The target is Protein Abitram, from Ditrysia.

Target sequence: MTTMEPNILDSIPDLNNLKSFTERYFSKRYIINVDGVKNNDIMIMFHSNRIALLCLAPSHFFFSKSKEYKVNYTVGNVNRLKNAVKGKGKKGGQALNPKSVVCKIEYEDGTSFDVPCGMKGTLVEVNEELVNHPELLKEFPDADGYIAIILSSIAISEATKNELLTPDEYLDLLNDGVNGKEDKKLE

Starting minibinder sequence: MTQREENDAIYRQYVSQSALELHLLRRDGDREGERQVKTAVRMVTARVVAEDLVSEEVVAELRALLR

Backbone model:
Amino acid sequence: MTTMEPNILDSIPDLNNLKSFTERYFSKRYIINVDGVKNNDIMIMFHSNRIALLCLAPSHFFFSKSKEYKVNYTVGNVNRLKNAVKGKGKKGGQALNPKSVVCKIEYEDGTSFDVPCGMKGTLVEVNEELVNHPELLKEFPDADGYIAIILSSIAISEATKNELLTPDEYLDLLNDGVNGKEDKKLE
Amino acid sequence: MTQREENDAIYRQYVSQSALELHLLRRDGDREGERQVKTAVRMVTARVVAEDLVSEEVVAELRALLR
Repeated sequence: MTTMEPNILDSIPDLNNLKSFTERYFSKRYIINVDGVKNNDIMIMFHSNRIALLCLAPSHFFFSKSKEYKVNYTVGNVNRLKNAVKGKGKKGGQALNPKSVVCKIEYEDGTSFDVPCGMKGTLVEVNEELVNHPELLKEFPDADGYIAIILSSIAISEATKNELLTPDEYLDLLNDGVNGKEDKKLE
Repeated sequence: MTQREENDAIYRQYVSQSALELHLLRRDGDREGERQVKTAVRMVTARVVAEDLVSEEVVAELRALLR
């Protein structure tokens, strides 16, 4: 970043040669096997302006299942749908830590799994469309099917981007079969 | 000029360029590109609202891109 915050205008592509928007606007980072659960993988897409998009990673075991599911944003006593929307001009929202559960994916057979935040920050919003249109999570997981938007300080954003797996590191772990070995991995 | 006025000018330029990009993607039928640009605009909009960076007018302009 230049000193403080990136200039939003630097995120605008060359309009004469439109290439993959994702590659120029987002830095993708990954967390593999969250909580030791194989393929419980999270992808966080960092925008140049400290905002991040929480998504399921493409190799998440969710994408291998064909069962019907719902997205439940009520986690214990916390309703993520009611995040700081009561307008007193309050900025920010619910505080999140890497292990904070943002939502639960619930299958028709009664099984479910939790989607953790994967980073420290403030919940800006959740994707309310997933409540009535859960198919978006499977169809467009890094776009219309995103799970949540998270805001962090500049320091936390940079630290998180340096800590999490880059796309190449993540791909290497998947191809190397480390998901099956989990121990002396690359660390 | 206040910080908000400076921010308004910067984000209005962002709106104009994003609108042009969306127009070109729609003209070419590039639905995936359109979805990705809207996702970035949604993230930008969420941040400027959360931190009260711009006027309500600029917020409305950003939201119009998402329609």

All structures and effects on binding described here are computed predictions, not measurements.

Is complex formation with the target favoured or disfavoured by the binder swaps Q17D and L25R?

Prediction: Strongly favoured over the starting design. On the binder's first helix, Gln17 rests against target Ile12, whereas Asp17 only grazes Leu15. Leu25 has no lasting partner, and Arg25 just reaches target Leu18. Binder Arg47 gains contact with target Leu151, while packing at target Pro13 and Leu15 is lost. These contacts do not explain so large a gain. Both swaps stay, and this design becomes the reference, the best so far and the base for further swaps.

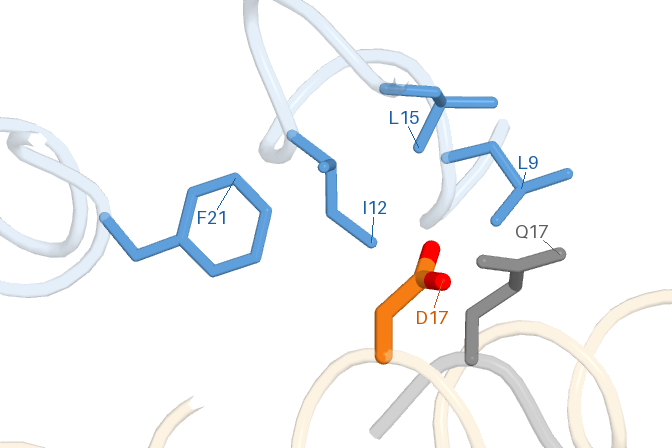
Q17D, with the old side chain gray, the new one orange, and target Leu9, Ile12, Leu15 and Phe21 blue. The close-ups each come from a single predicted structure, whose polar contacts are dashed; only those that persist from model to model count as bonds in the text.

Thinking about Q13Y and E21Y for the binder: are they worth it?

Prediction: Probably not; binding is expected to fall sharply. On the reference's first helix, Gln13 makes no stable contact and Glu21 lies against target Phe21. With both tyrosines, the binder cannot be placed reliably, so the cause is unclear.

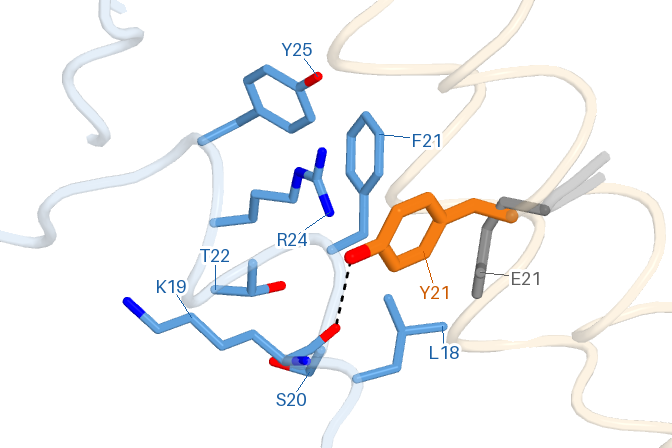
E21Y, with target residues including Phe21, Arg24 and Tyr25.

Would replacing the reference with the design carrying L24V, R42K, V44I and R47L improve our hit against the target?

Prediction: Yes, an improvement. On the second helix, Leu47 keeps the contact of Arg47 with target Ile51, giving up Leu151 and a salt bridge to Glu5, but it removes a positive charge beside target Arg50. Ile44 settles against target His47, which the smaller valine only brushes, and Lys42 stays on target Tyr146. On the first helix, Val24 newly skims target Leu15, and Tyr14 gains a hydrogen bond to His47. Less repulsion and fuller packing may both help, though no swap is isolated. All four enter the reference.

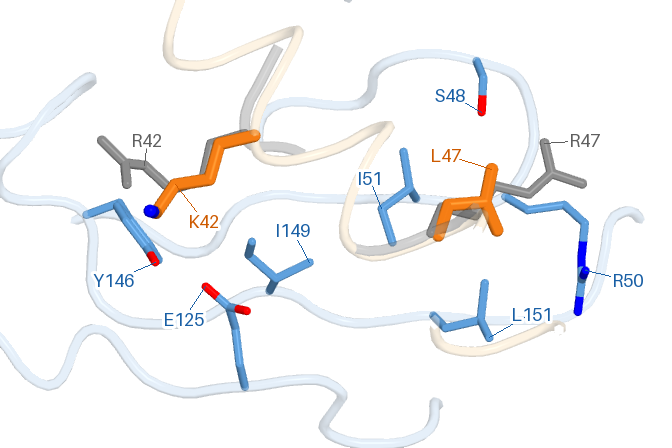
R47L and R42K, with target residues including Arg50, Ile51 and Tyr146.

How does the K42E design fare against the target compared with the reference?

Prediction: It fares worse. Like Lys42, Glu42 leans on target Tyr146, and it even adds a hydrogen bond there. However, it brings a negative charge close to target Glu125, a repulsion that probably outweighs the new bond.

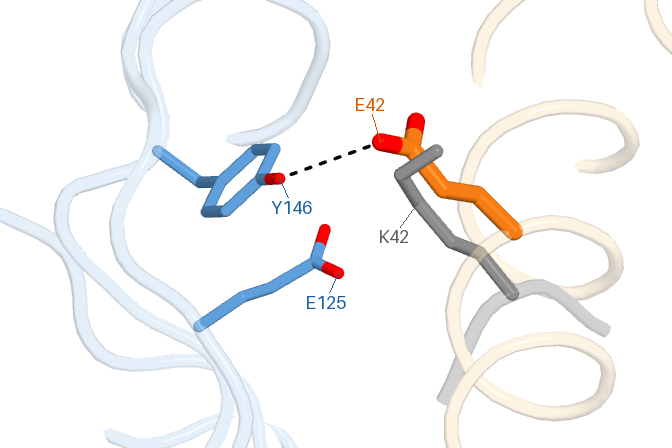
K42E, with target Glu125 and Tyr146.

Do Y14M, D28S, L47M and D52N together favour or disfavour complex formation?

Prediction: They strongly disfavour it. In the reference, Tyr14 hydrogen-bonds to target His47 and Leu47 touches target Ile51, while Asp28 on the first helix and Asp52 in a loop have no regular partners. Methionine lacks the hydroxyl of Tyr14, but no dependable arrangement of the complex emerges, and the loss cannot be assigned to one swap.

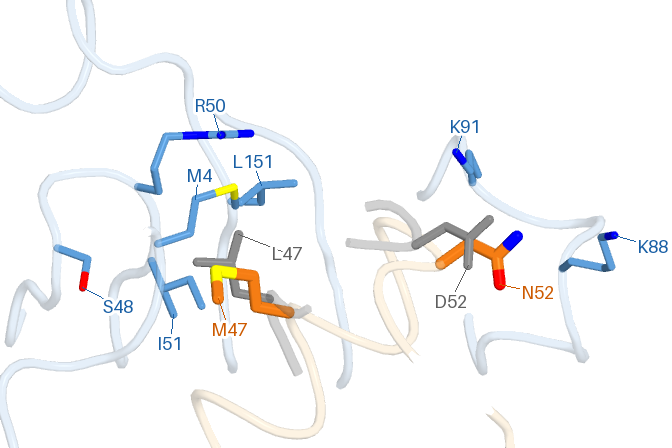
L47M and D52N, with target residues including Arg50, Ile51, Lys88 and Lys91.

Are R25W, R35K, A40F and E51D worth making in the binder?

Prediction: Probably not; a large drop in binding is expected. In the current reference, Arg25 hydrogen-bonds to the backbone of target Leu18 and Lys19, an anchor that Trp25 loses. On the second helix, Lys35 adds a salt bridge to target Asp144, and Phe40 adds target Tyr25 to the aromatic neighbours of Ala40. The shorter Asp51 keeps the salt bridge to target Arg50 but leaves Leu151. The binder shifts, and its Ala46 lifts off target Ile149. The lost anchor or the bulk at position 40 could be responsible.

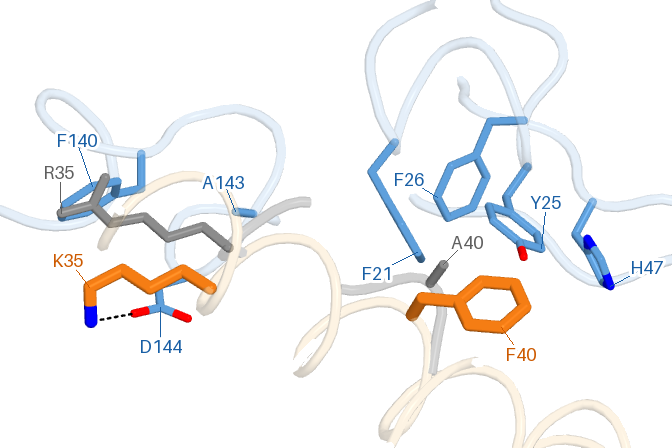
A40F and R35K, with target residues including Tyr25, Phe26, Phe140 and Asp144.

Would the design with R35S and K42R be a step up from the reference?

Prediction: No, a setback. Ser35 retains the contact of Arg35 with target Phe140 and hydrogen-bonds to Asp144, while Arg42 reaches target Ile149 as well as Tyr146. Other contacts form too, but binder Tyr14, Ala40 and Met43 all lose target His47, which may cost more than the additions return.

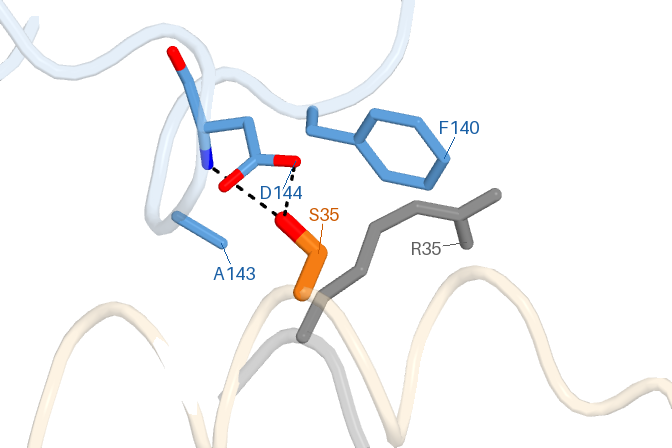
R35S, with target Phe140, Ala143 and Asp144.

How does the design with K42R and M43L compare with the reference?

Prediction: It fares far worse. Arg42 stays on target Tyr146 and forms a salt bridge with Asp144. Next to it, Met43 nestles among target Phe26, His47, Ile51, Ala52 and Leu53, whereas Leu43 trades Ile51 and Ala52 for Ile149. Binder Tyr14 also loses target His47, and binder Glu51 loses target Leu151. A poorer fit at position 43 is plausible, although this pair alone cannot establish it.

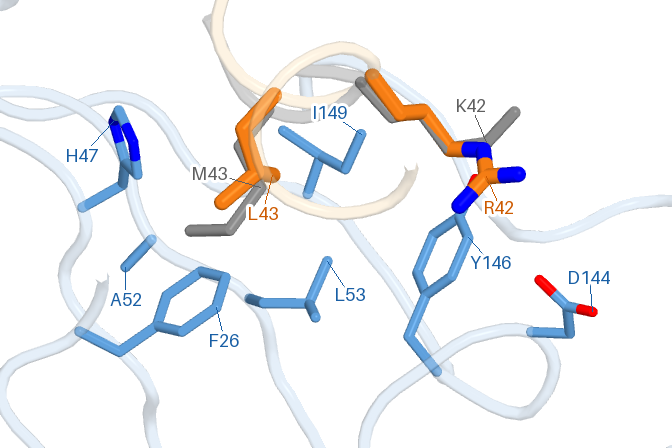
M43L and K42R, with target residues including Phe26, Leu53, Asp144 and Tyr146.

Is complex formation favoured or disfavoured by M43L alone?

Prediction: Strongly disfavoured. Here Leu43 keeps target Phe26, Ile51 and Leu53 but loses His47 and Ala52. Both side chains are hydrophobic, so shape is the likely issue: slender, flexible methionine seems to fill this pocket in a way that branched leucine cannot.

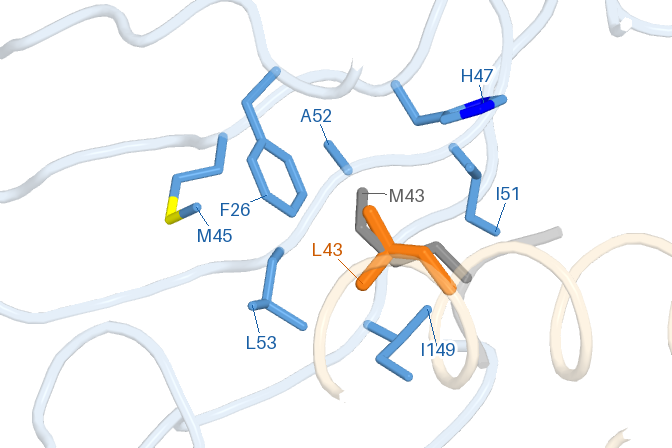
M43L, with target residues including Phe26, His47, Ile51, Ala52 and Leu53.

What about R27N with L47V: is the pair worth it?

Prediction: Probably not; modelled binding falls steeply. Arg27, on the first helix, has no persistent target contact, while Leu47 sits against target Ile51. Valine is shorter and less suited to a helix, but the binder's placement becomes too uncertain to confirm either explanation or rule out R27N.

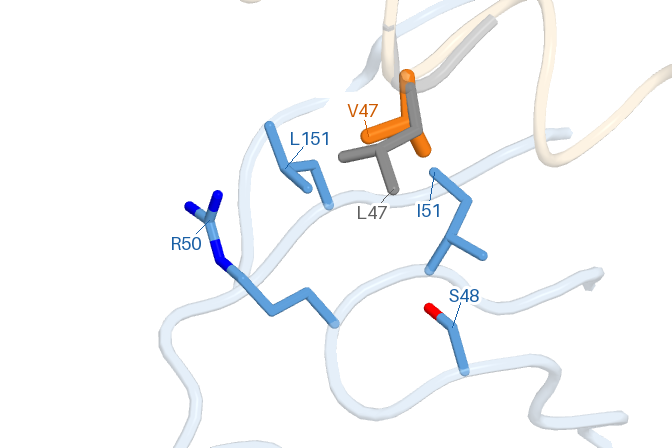
L47V laid onto the reference's pose, with target Ser48, Arg50, Ile51 and Leu151.

Would trading the reference for the design with R25L and D52G improve our hit?

Prediction: No, a large setback. Leu25 meets target Phe21, but its side chain cannot make the hydrogen bonds of Arg25 to the target backbone. Loop position 52 remains without a stable partner, though glycine may loosen the loop. The binder moves, and its Tyr14 and Ala40 leave target His47. Either swap could contribute.

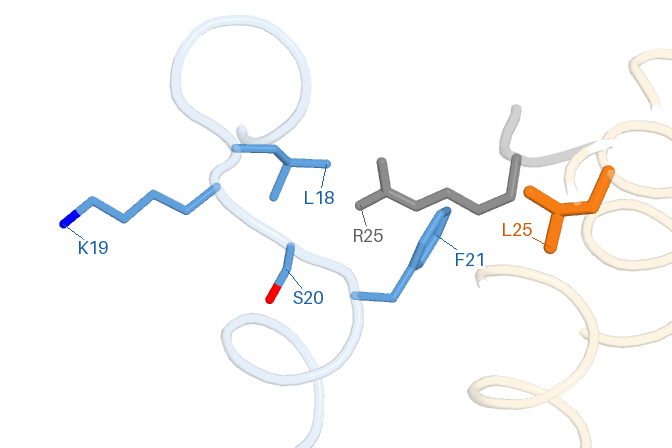
R25L, with target Leu18, Lys19, Ser20 and Phe21.

How does a design combining E21D, A40V, M43Q and E51P fare beside the reference?

Prediction: It fares much worse. In the reference, Glu21 and Glu51 form salt bridges with target Arg24 and Arg50 respectively, and Ala40 and Met43 both meet target Phe26 and His47. The new design has no trustworthy pose from which to read contacts. A polar glutamine in the largely hydrophobic pocket and a proline in the helix are reasonable suspects.

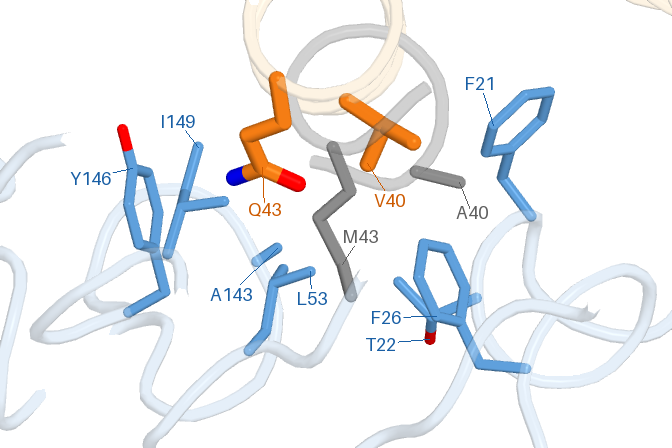
M43Q and A40V, with target residues including Phe21, Phe26, Leu53 and Ile149.

Does R35W favour or disfavour formation of the complex?

Prediction: It strongly disfavours it. Arg35 lies along target Phe140, and with tryptophan there the binder finds no convincing position. Since this target loop also carries Asp142 and Asp144, it may suit a flexible, positive side chain better than a bulky ring.

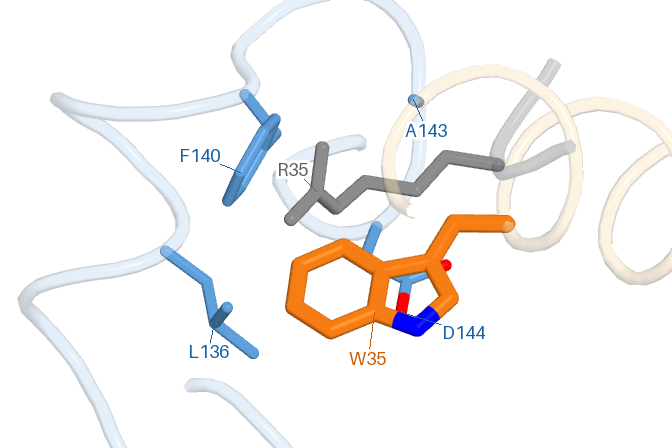
R35W, with target Leu136, Phe140, Ala143 and Asp144.

Considering Y14Q for the binder: is it worthwhile?

Prediction: Probably not; binding is predicted to fall. Tyr14 hydrogen-bonds to target His47, whereas Gln14 holds on to nothing in the target, perhaps because it is too short. The binder shifts, and its Ala40 and Met43 also lose His47, suggesting that the tyrosine helps seat the second helix.

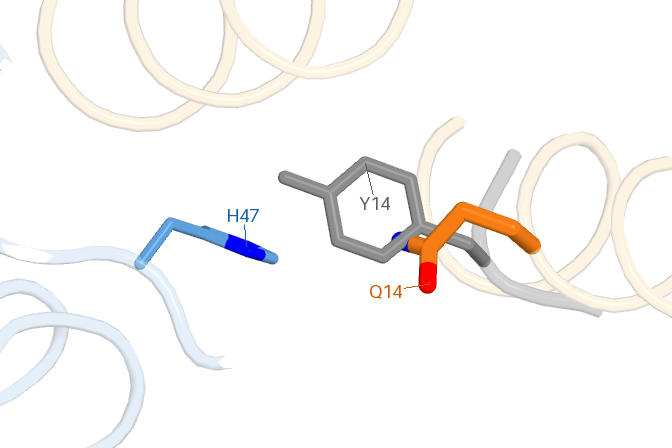
Y14Q, with target His47.

Would moving from the reference to the L47E design improve our hit against the target?

Prediction: Yes, an improvement. Glu47 preserves the packing of leucine against target Ile51 and adds a hydrogen bond to Ser48. Its carbon stem and polar tip seem to suit this mixed surface. The negative charge may also agree with nearby target Arg50, although no salt bridge between them appears. The swap is kept.

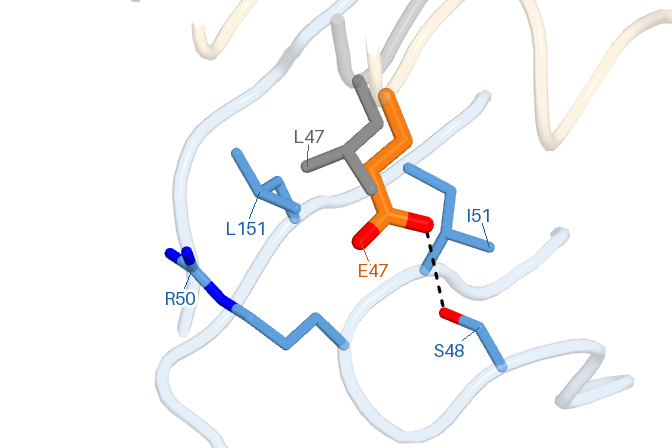
L47E, with target Ser48, Arg50, Ile51 and Leu151.

The best design in the series carries Q17D, L24V, L25R, R42K, V44I and R47E relative to the start. It is predicted to bind far better, with a confidently modelled interface.

Final sequence: MTQREENDAIYRQYVSDSALELHVRRRDGDREGERQVKTAVKMITAEVVAEDLVSEEVVAELRALLR

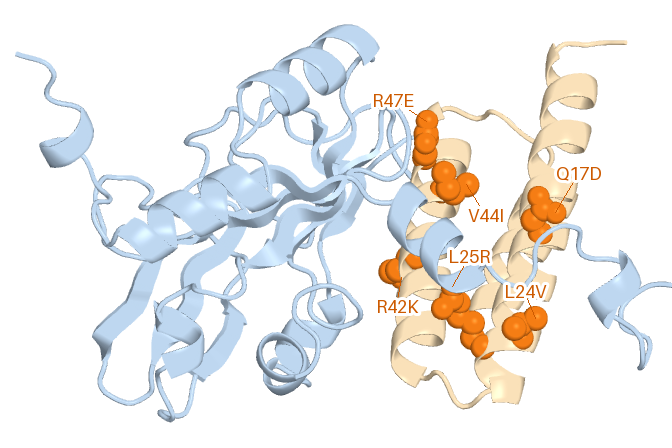
The final complex, with the target pale blue, the binder pale orange, and side chains that differ from the start as orange spheres.

The predictions favour a binder whose second helix carries most of the interface, centred on methionine at 43 in the pocket of target Phe26, His47, Ile51, Ala52 and Leu53. Single swaps also support tyrosine at 14 for target His47, arginine over tryptophan at 35 for Phe140, lysine over glutamate at 42 near Tyr146 and Glu125, and glutamate at 47 for Ser48 and Ile51. With less certainty, combined swaps point to arginine at 25, a small alanine at 40, isoleucine at 44 against target His47, and glutamate at 51 for target Arg50 and Leu151. The predictions argue against leucine at 43, negative charge at 42, a bulky ring at 35, and swaps that gain contacts elsewhere while drawing the binder away from target His47.